Engineer: The target is a SnoaL-like domain-containing protein from Nocardioidaceae.

Target sequence: MAENENKLQAAFDRYAATVEQITASGDWSAFADMFTEDATYSEHAYGDFTGREEIRAWVVRTMTAFPATEMIGFPAAWSVVDAPTNRVICEIRNIMRDPGDGSVHEASNITILTFDEAGNLIREEDVYNPQKFADMTRDWCRVAAAHGTLSDTGHQMLAALGG

Starting minibinder: MNLNSKQYAEVHFLTQMLMMALYSIQGLNQQAKGGKVTLDEAKEKLIKLIKEADVKLSDDLISIVKNSKSSNEILEKLNQFMRELFRDNVASR

Here is the predicted structure of the unmutated complex.
Amino acid sequence: MAENENKLQAAFDRYAATVEQITASGDWSAFADMFTEDATYSEHAYGDFTGREEIRAWVVRTMTAFPATEMIGFPAAWSVVDAPTNRVICEIRNIMRDPGDGSVHEASNITILTFDEAGNLIREEDVYNPQKFADMTRDWCRVAAAHGTLSDTGHQMLAALGG
Amino acid sequence: MNLNSKQYAEVHFLTQMLMMALYSIQGLNQQAKGGKVTLDEAKEKLIKLIKEADVKLSDDLISIVKNSKSSNEILEKLNQFMRELFRDNVASR
Repeated sequence: MAENENKLQAAFDRYAATVEQITASGDWSAFADMFTEDATYSEHAYGDFTGREEIRAWVVRTMTAFPATEMIGFPAAWSVVDAPTNRVICEIRNIMRDPGDGSVHEASNITILTFDEAGNLIREEDVYNPQKFADMTRDWCRVAAAHGTLSDTGHQMLAALGG
Repeated sequence: MNLNSKQYAEVHFLTQMLMMALYSIQGLNQQAKGGKVTLDEAKEKLIKLIKEADVKLSDDLISIVKNSKSSNEILEKLNQFMRELFRDNVASR
């Protein structure tokens, strides 16, 4: 029991460190390398992805598009090891860059990571309220526009979200 | 649905933007108890966004918006459209 909990904690620490590293480099293609070849990924708004290469393609697509391109960090606010199910559950903060006035804009998702008995990552589930992400994006865009730091893509999104 | 890389990126972003716009409207309506934006007004806004973008598959997106009977149905069908688009143009390649 304690050995399995330590293994899961170590696996989660590697996951979190890898995400931090990828965020800094911008190389989101490397994210899928954490998963087994036949792993699954469930994304609340966009559905299910099967296999490492499908996960890679999706993560690259979504993380290299606005608003994710304006996010500076995805740290865990907390985590819980659920040893009986080989899971780690965590809250991931999605933090926007300073839009120009020092204000902090973020929204959270719950991430559930499932590992096999060997400690390999076989599934990720992300659960969140899409309305809160839309609200965060709109509010961030408004401040960035007011301070002249909003991209053309950001202006398109702001207009769609109510300006 | 075979799109080149640029066309796919444009359709993907438009669809994401439509979904986010609709999620924002739903949030407003929940706070206002019974809503300040009607389904018809939401549809009009989404169709305007689609027409302004003028991308491949715009007619398919307009059809989804026009033929849906609730904002939740629009979201479900946009989600399905997004997943099919991804599967046809990214995951299968």

Analyst: Every structure and every gain, loss or unchanged result here is computed rather than measured.

Engineer: What do the binder substitutions S5D and N89E do in the first trial?

Analyst: Predicted affinity increases, and this variant becomes the working design. Neither Ser5 in helix 1 nor Asn89 in helix 4 holds a steady target contact, whereas Asp5 and Glu89 both form salt bridges with the target's Arg61, and Asp5 adds a backbone hydrogen bond. Complementing that positive charge probably helps, though neither substitution can be credited alone.

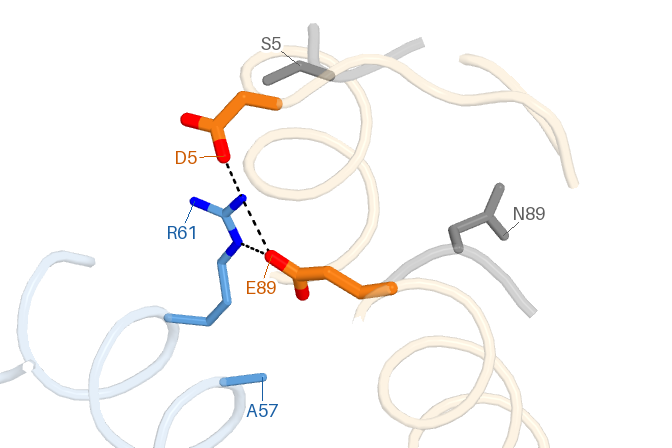
S5D and N89E beside target Ala57 and Arg61, with old side chains gray, new ones orange and target residues blue. These views use one predicted model apiece and draw its polar contacts as dashes; a bond that most other predictions lack is treated as absent in the text.

Engineer: What about Y23M, in helix 1?

Analyst: It decreases predicted affinity, so Tyr23 stays. The tyrosine rests against the target's Ala45, Pro130 and Gln131, while methionine keeps only Pro130. The flexible chain seems to cover this patch less well.

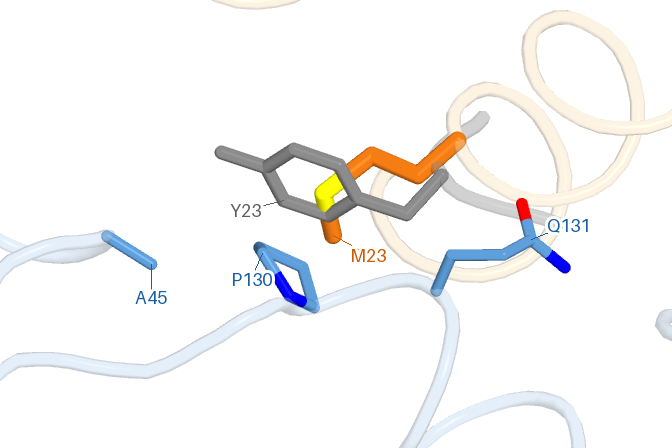
Y23M with target Ala45, Pro130 and Gln131.

Engineer: And R87K, in helix 4?

Analyst: Predicted affinity is about the same, and Arg87 is retained. Arginine lies against the target's Glu54 and forms a salt bridge, while lysine only grazes it. That pairing appears dispensable.

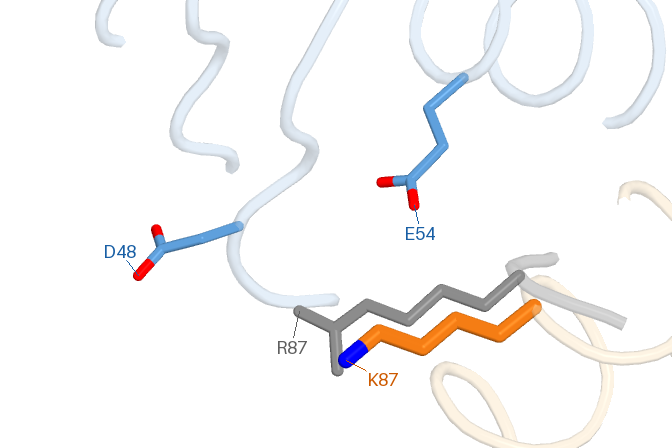
R87K with target Asp48 and Glu54.

Engineer: How does N79A fare, in the same helix?

Analyst: Predicted affinity increases, so Ala79 joins the working design. Asn79 hydrogen-bonds to the backbone of the target's Ala45 and touches its Tyr46; alanine keeps just the Tyr46 contact. Perhaps the hydrogen bond does not repay the cost of stripping water from the amide.

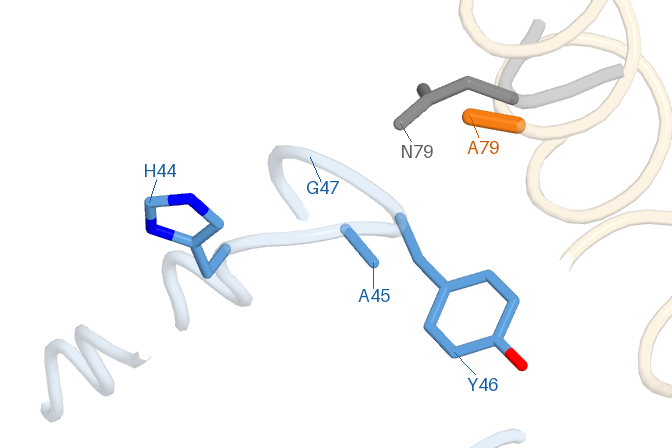
N79A with target His44, Ala45, Tyr46 and Gly47.

Engineer: What happens with M82R and E89D together?

Analyst: The pair decreases predicted affinity and is dropped. In helix 4, Arg82 keeps methionine's contact with the target's Tyr46 and adds a hydrogen bond. Asp89 still pairs with the target's Arg61, but the binder's Asp5 and His12 lose hold of it. Either a charge in a nonpolar contact or the shorter acid could be responsible.

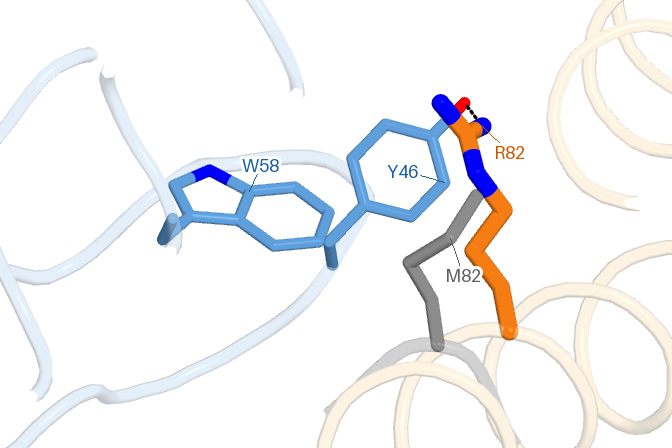
M82R with target Tyr46 and Trp58.

Engineer: What does L28R do, in helix 1?

Analyst: It leaves predicted affinity essentially unchanged and is not kept. Leu28 has no lasting target contact, and arginine merely brushes the target's Leu161 and Gly162, suggesting a peripheral position. The hydrogen bond from binder Ser24 to target Arg138 disappears without evident cost.

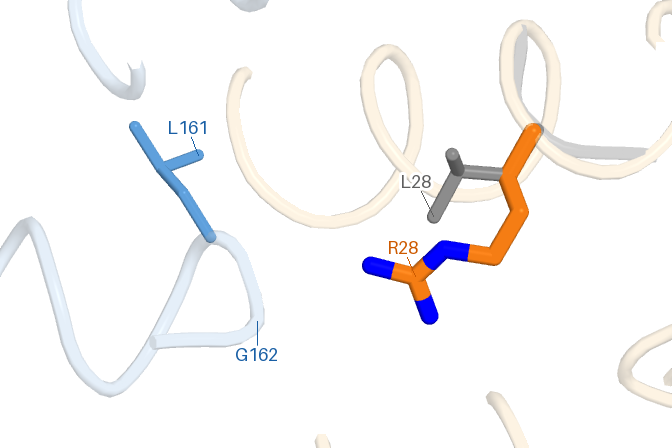
L28R with target Leu161 and Gly162.

Engineer: And A21W with R93H?

Analyst: Predicted affinity decreases, so neither is carried forward. Ala21 in helix 1 sits against the target's Ala160; tryptophan hydrogen-bonds to that residue's backbone and leans on the neighboring Leu161. In the binder's tail, His93 loses the salt bridge that Arg93 makes with target Glu53. Added bulk or lost charge may explain it, but this trial cannot separate them.

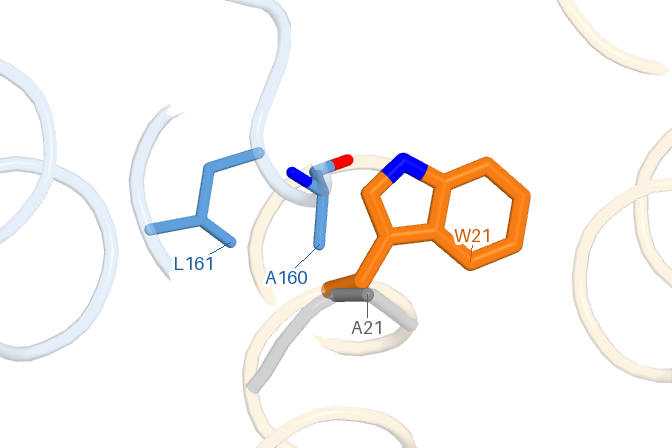
A21W with target Ala160 and Leu161.

Engineer: What about A21P alone?

Analyst: This decreases predicted affinity, and Ala21 remains. Proline keeps the contact with target Ala160 and adds Leu161, so the contacts do not explain the loss. A likely cause is strain in helix 1, since proline lacks the backbone amide hydrogen that helices use.

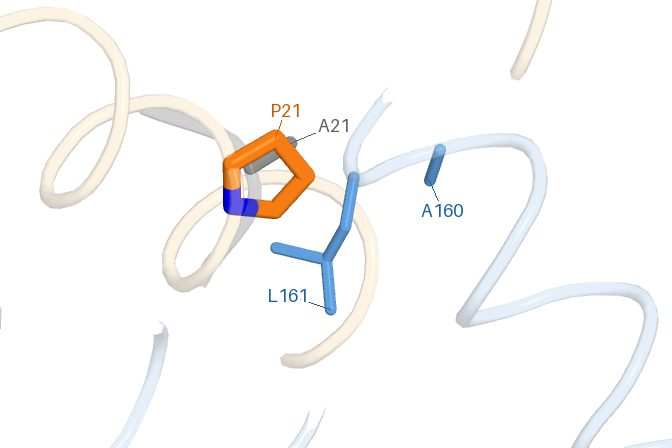
A21P with target Ala160 and Leu161.

Engineer: How do Q30A and S68A turn out?

Analyst: There is no clear change in predicted affinity, and the working design stands. Gln30 in helix 1 only skims the target's Gln131, while Ser68, in a loop, has no steady partner on the target. Neither alanine engages it, so little is lost or gained.

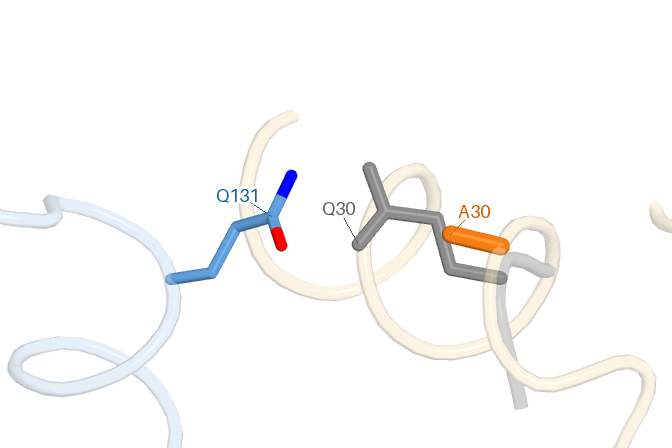
Q30A with target Gln131.

Engineer: What is the effect of M19W, in helix 1?

Analyst: A decrease in predicted affinity, so Met19 stays. Methionine lies across the target's Ala45 and Tyr46. Tryptophan keeps Ala45 but trades Tyr46 for Tyr128 and Pro130, and the salt bridge from binder Arg93 to target Glu53 also goes. The rigid ring may fit poorly beside Tyr46.

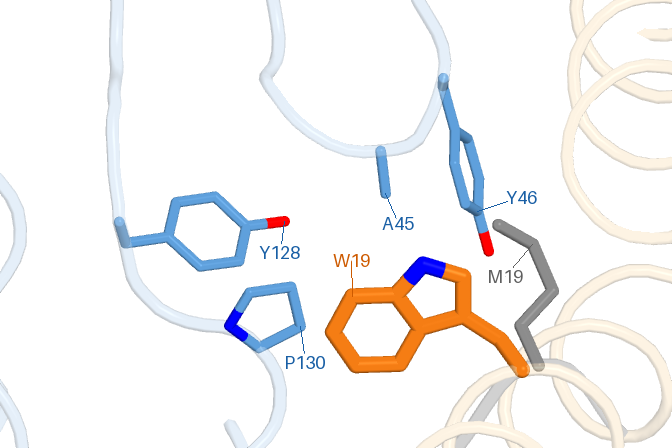
M19W with target Ala45, Tyr46, Tyr128 and Pro130.

Engineer: And Y23L combined with M82H?

Analyst: Together they decrease predicted affinity, and both are set aside. Leu23 preserves tyrosine's contacts with target Pro130 and Gln131 and adds Ala134. His82 meets target Tyr46 as methionine does, but the binder's Ala79 loses that ring. Both trials putting a more polar residue at 82 fare worse, which casts suspicion there, although neither isolates it.

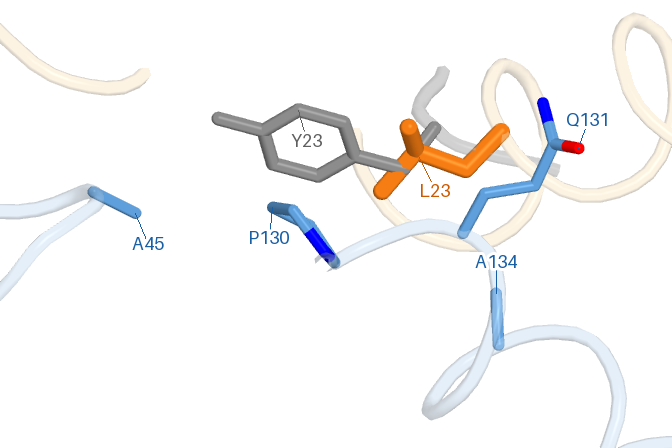
Y23L with target Ala45, Pro130, Gln131 and Ala134.

Engineer: What does Y23V do by itself?

Analyst: Predicted affinity holds roughly steady, and Tyr23 is kept. Valine touches the target's Pro130 and Gln131 just as tyrosine does. An aromatic ring therefore seems unnecessary; covering both residues, which methionine fails to do, may matter more.

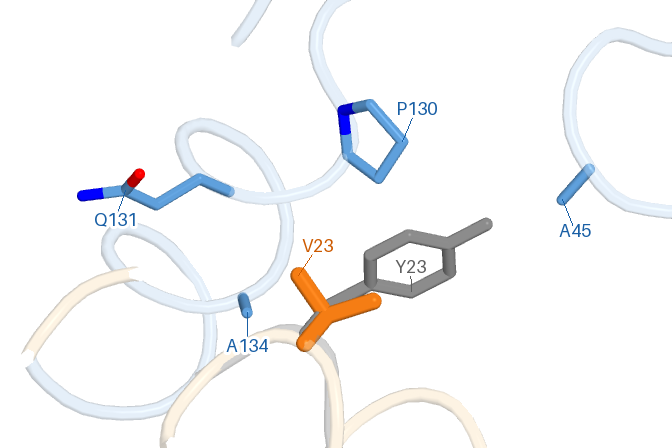
Y23V with target Ala45, Pro130, Gln131 and Ala134.

Engineer: How about F86D and R87N, in helix 4?

Analyst: Predicted affinity decreases, and the pair is rejected. Phe86 nestles among the target's Phe49, Ala57, Trp58 and Arg61. Aspartate replaces all that with a salt bridge to Arg61, while the binder's Asp5 loses its own. Asn87 still touches target Glu54 but cannot pair charges with it. Since R87K gives up that bridge harmlessly, losing the phenyl ring is the likelier cause.

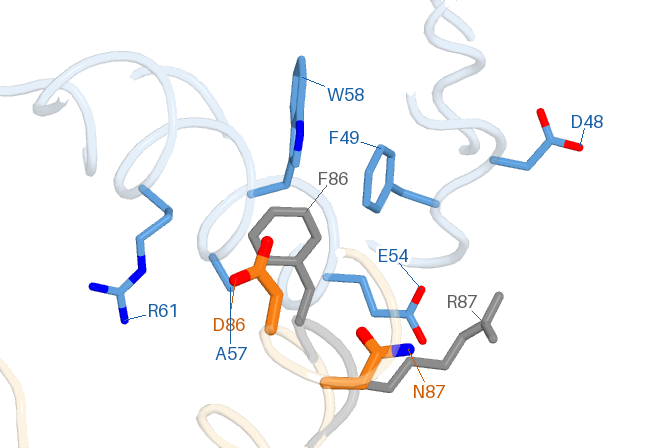
F86D and R87N with target Phe49, Glu54, Ala57, Trp58 and Arg61.

Engineer: What comes of R83L, in that helix?

Analyst: The effect on predicted affinity is neutral, so Arg83 stays. Arginine hydrogen-bonds to the backbone of target Tyr46 and runs along Tyr46, Gly47 and Phe49. Leucine retains only the contacts with the two aromatic residues, suggesting that nonpolar packing is enough here.

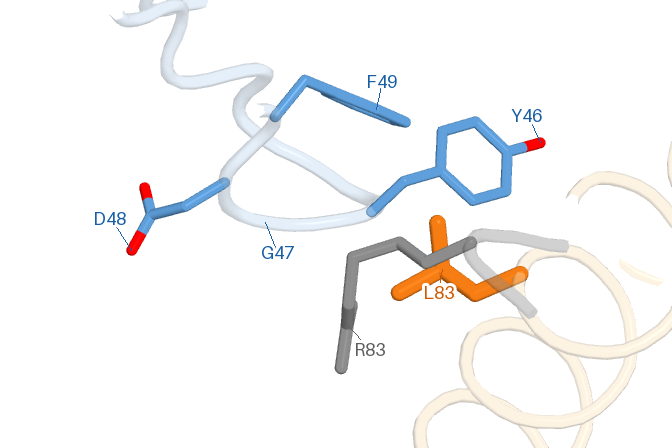
R83L with target Tyr46, Gly47, Asp48 and Phe49.

Engineer: And M20F, in helix 1?

Analyst: Predicted affinity hardly moves, and the substitution is not adopted. Met20 contacts the target's Pro67, Thr137 and Met157; phenylalanine keeps these and reaches Ala134 too. The site apparently accepts either hydrophobic shape.

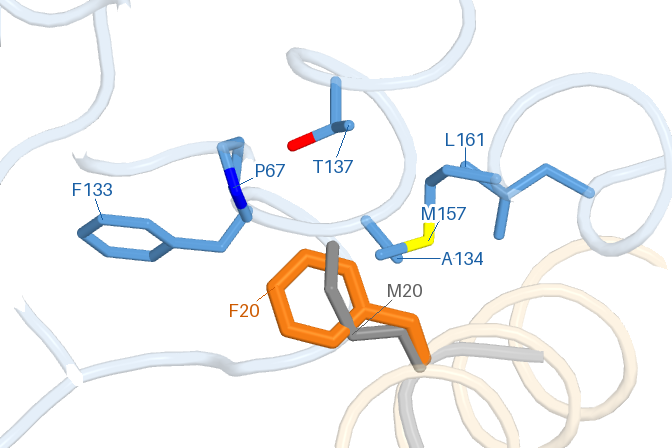
M20F with target Pro67, Ala134, Thr137 and Met157.

Engineer: Which design is best overall?

Analyst: The one carrying S5D, N79A and N89E. Its predicted affinity shows a large increase over the start, and its interface is modelled with confidence.

Final sequence: MNLNDKQYAEVHFLTQMLMMALYSIQGLNQQAKGGKVTLDEAKEKLIKLIKEADVKLSDDLISIVKNSKSSNEILEKLAQFMRELFRDEVASR

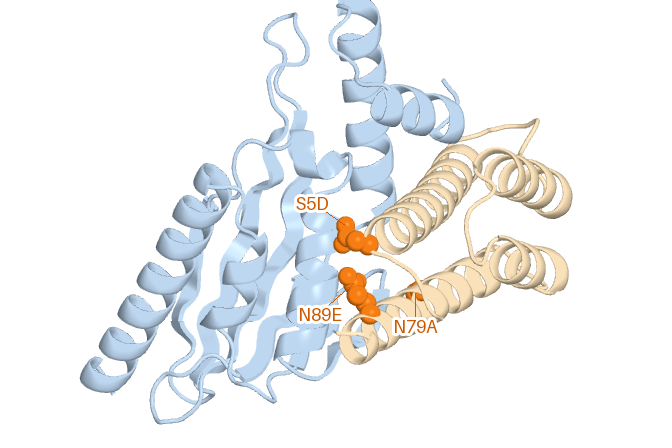
The whole final complex, with the target pale blue, the binder pale orange and side chains that differ from the start as orange spheres.

Engineer: What does this target want from a binder?

Analyst: The predictions favor a largely nonpolar face on helices 1 and 4, bordered by acids at binder positions 5 and 89 that pair with target Arg61. Around target Tyr46, they favor alanine at 79, methionine at 19 and probably methionine at 82. Binder Phe86 appears to suit the patch around target Phe49 and Trp58, and the small Ala21 suits target Ala160. Position 23 takes tyrosine or valine, 20 methionine or phenylalanine, and 83 arginine or leucine. The binder's His12, Phe13, Gln16 and Met17 also line the interface, but are untested.

The predictions argue against proline at 21, tryptophan at 19 and methionine at 23. With less certainty, because the substitutions come in pairs, they also discourage bulk at 21 and polar or charged side chains at 82 and 86.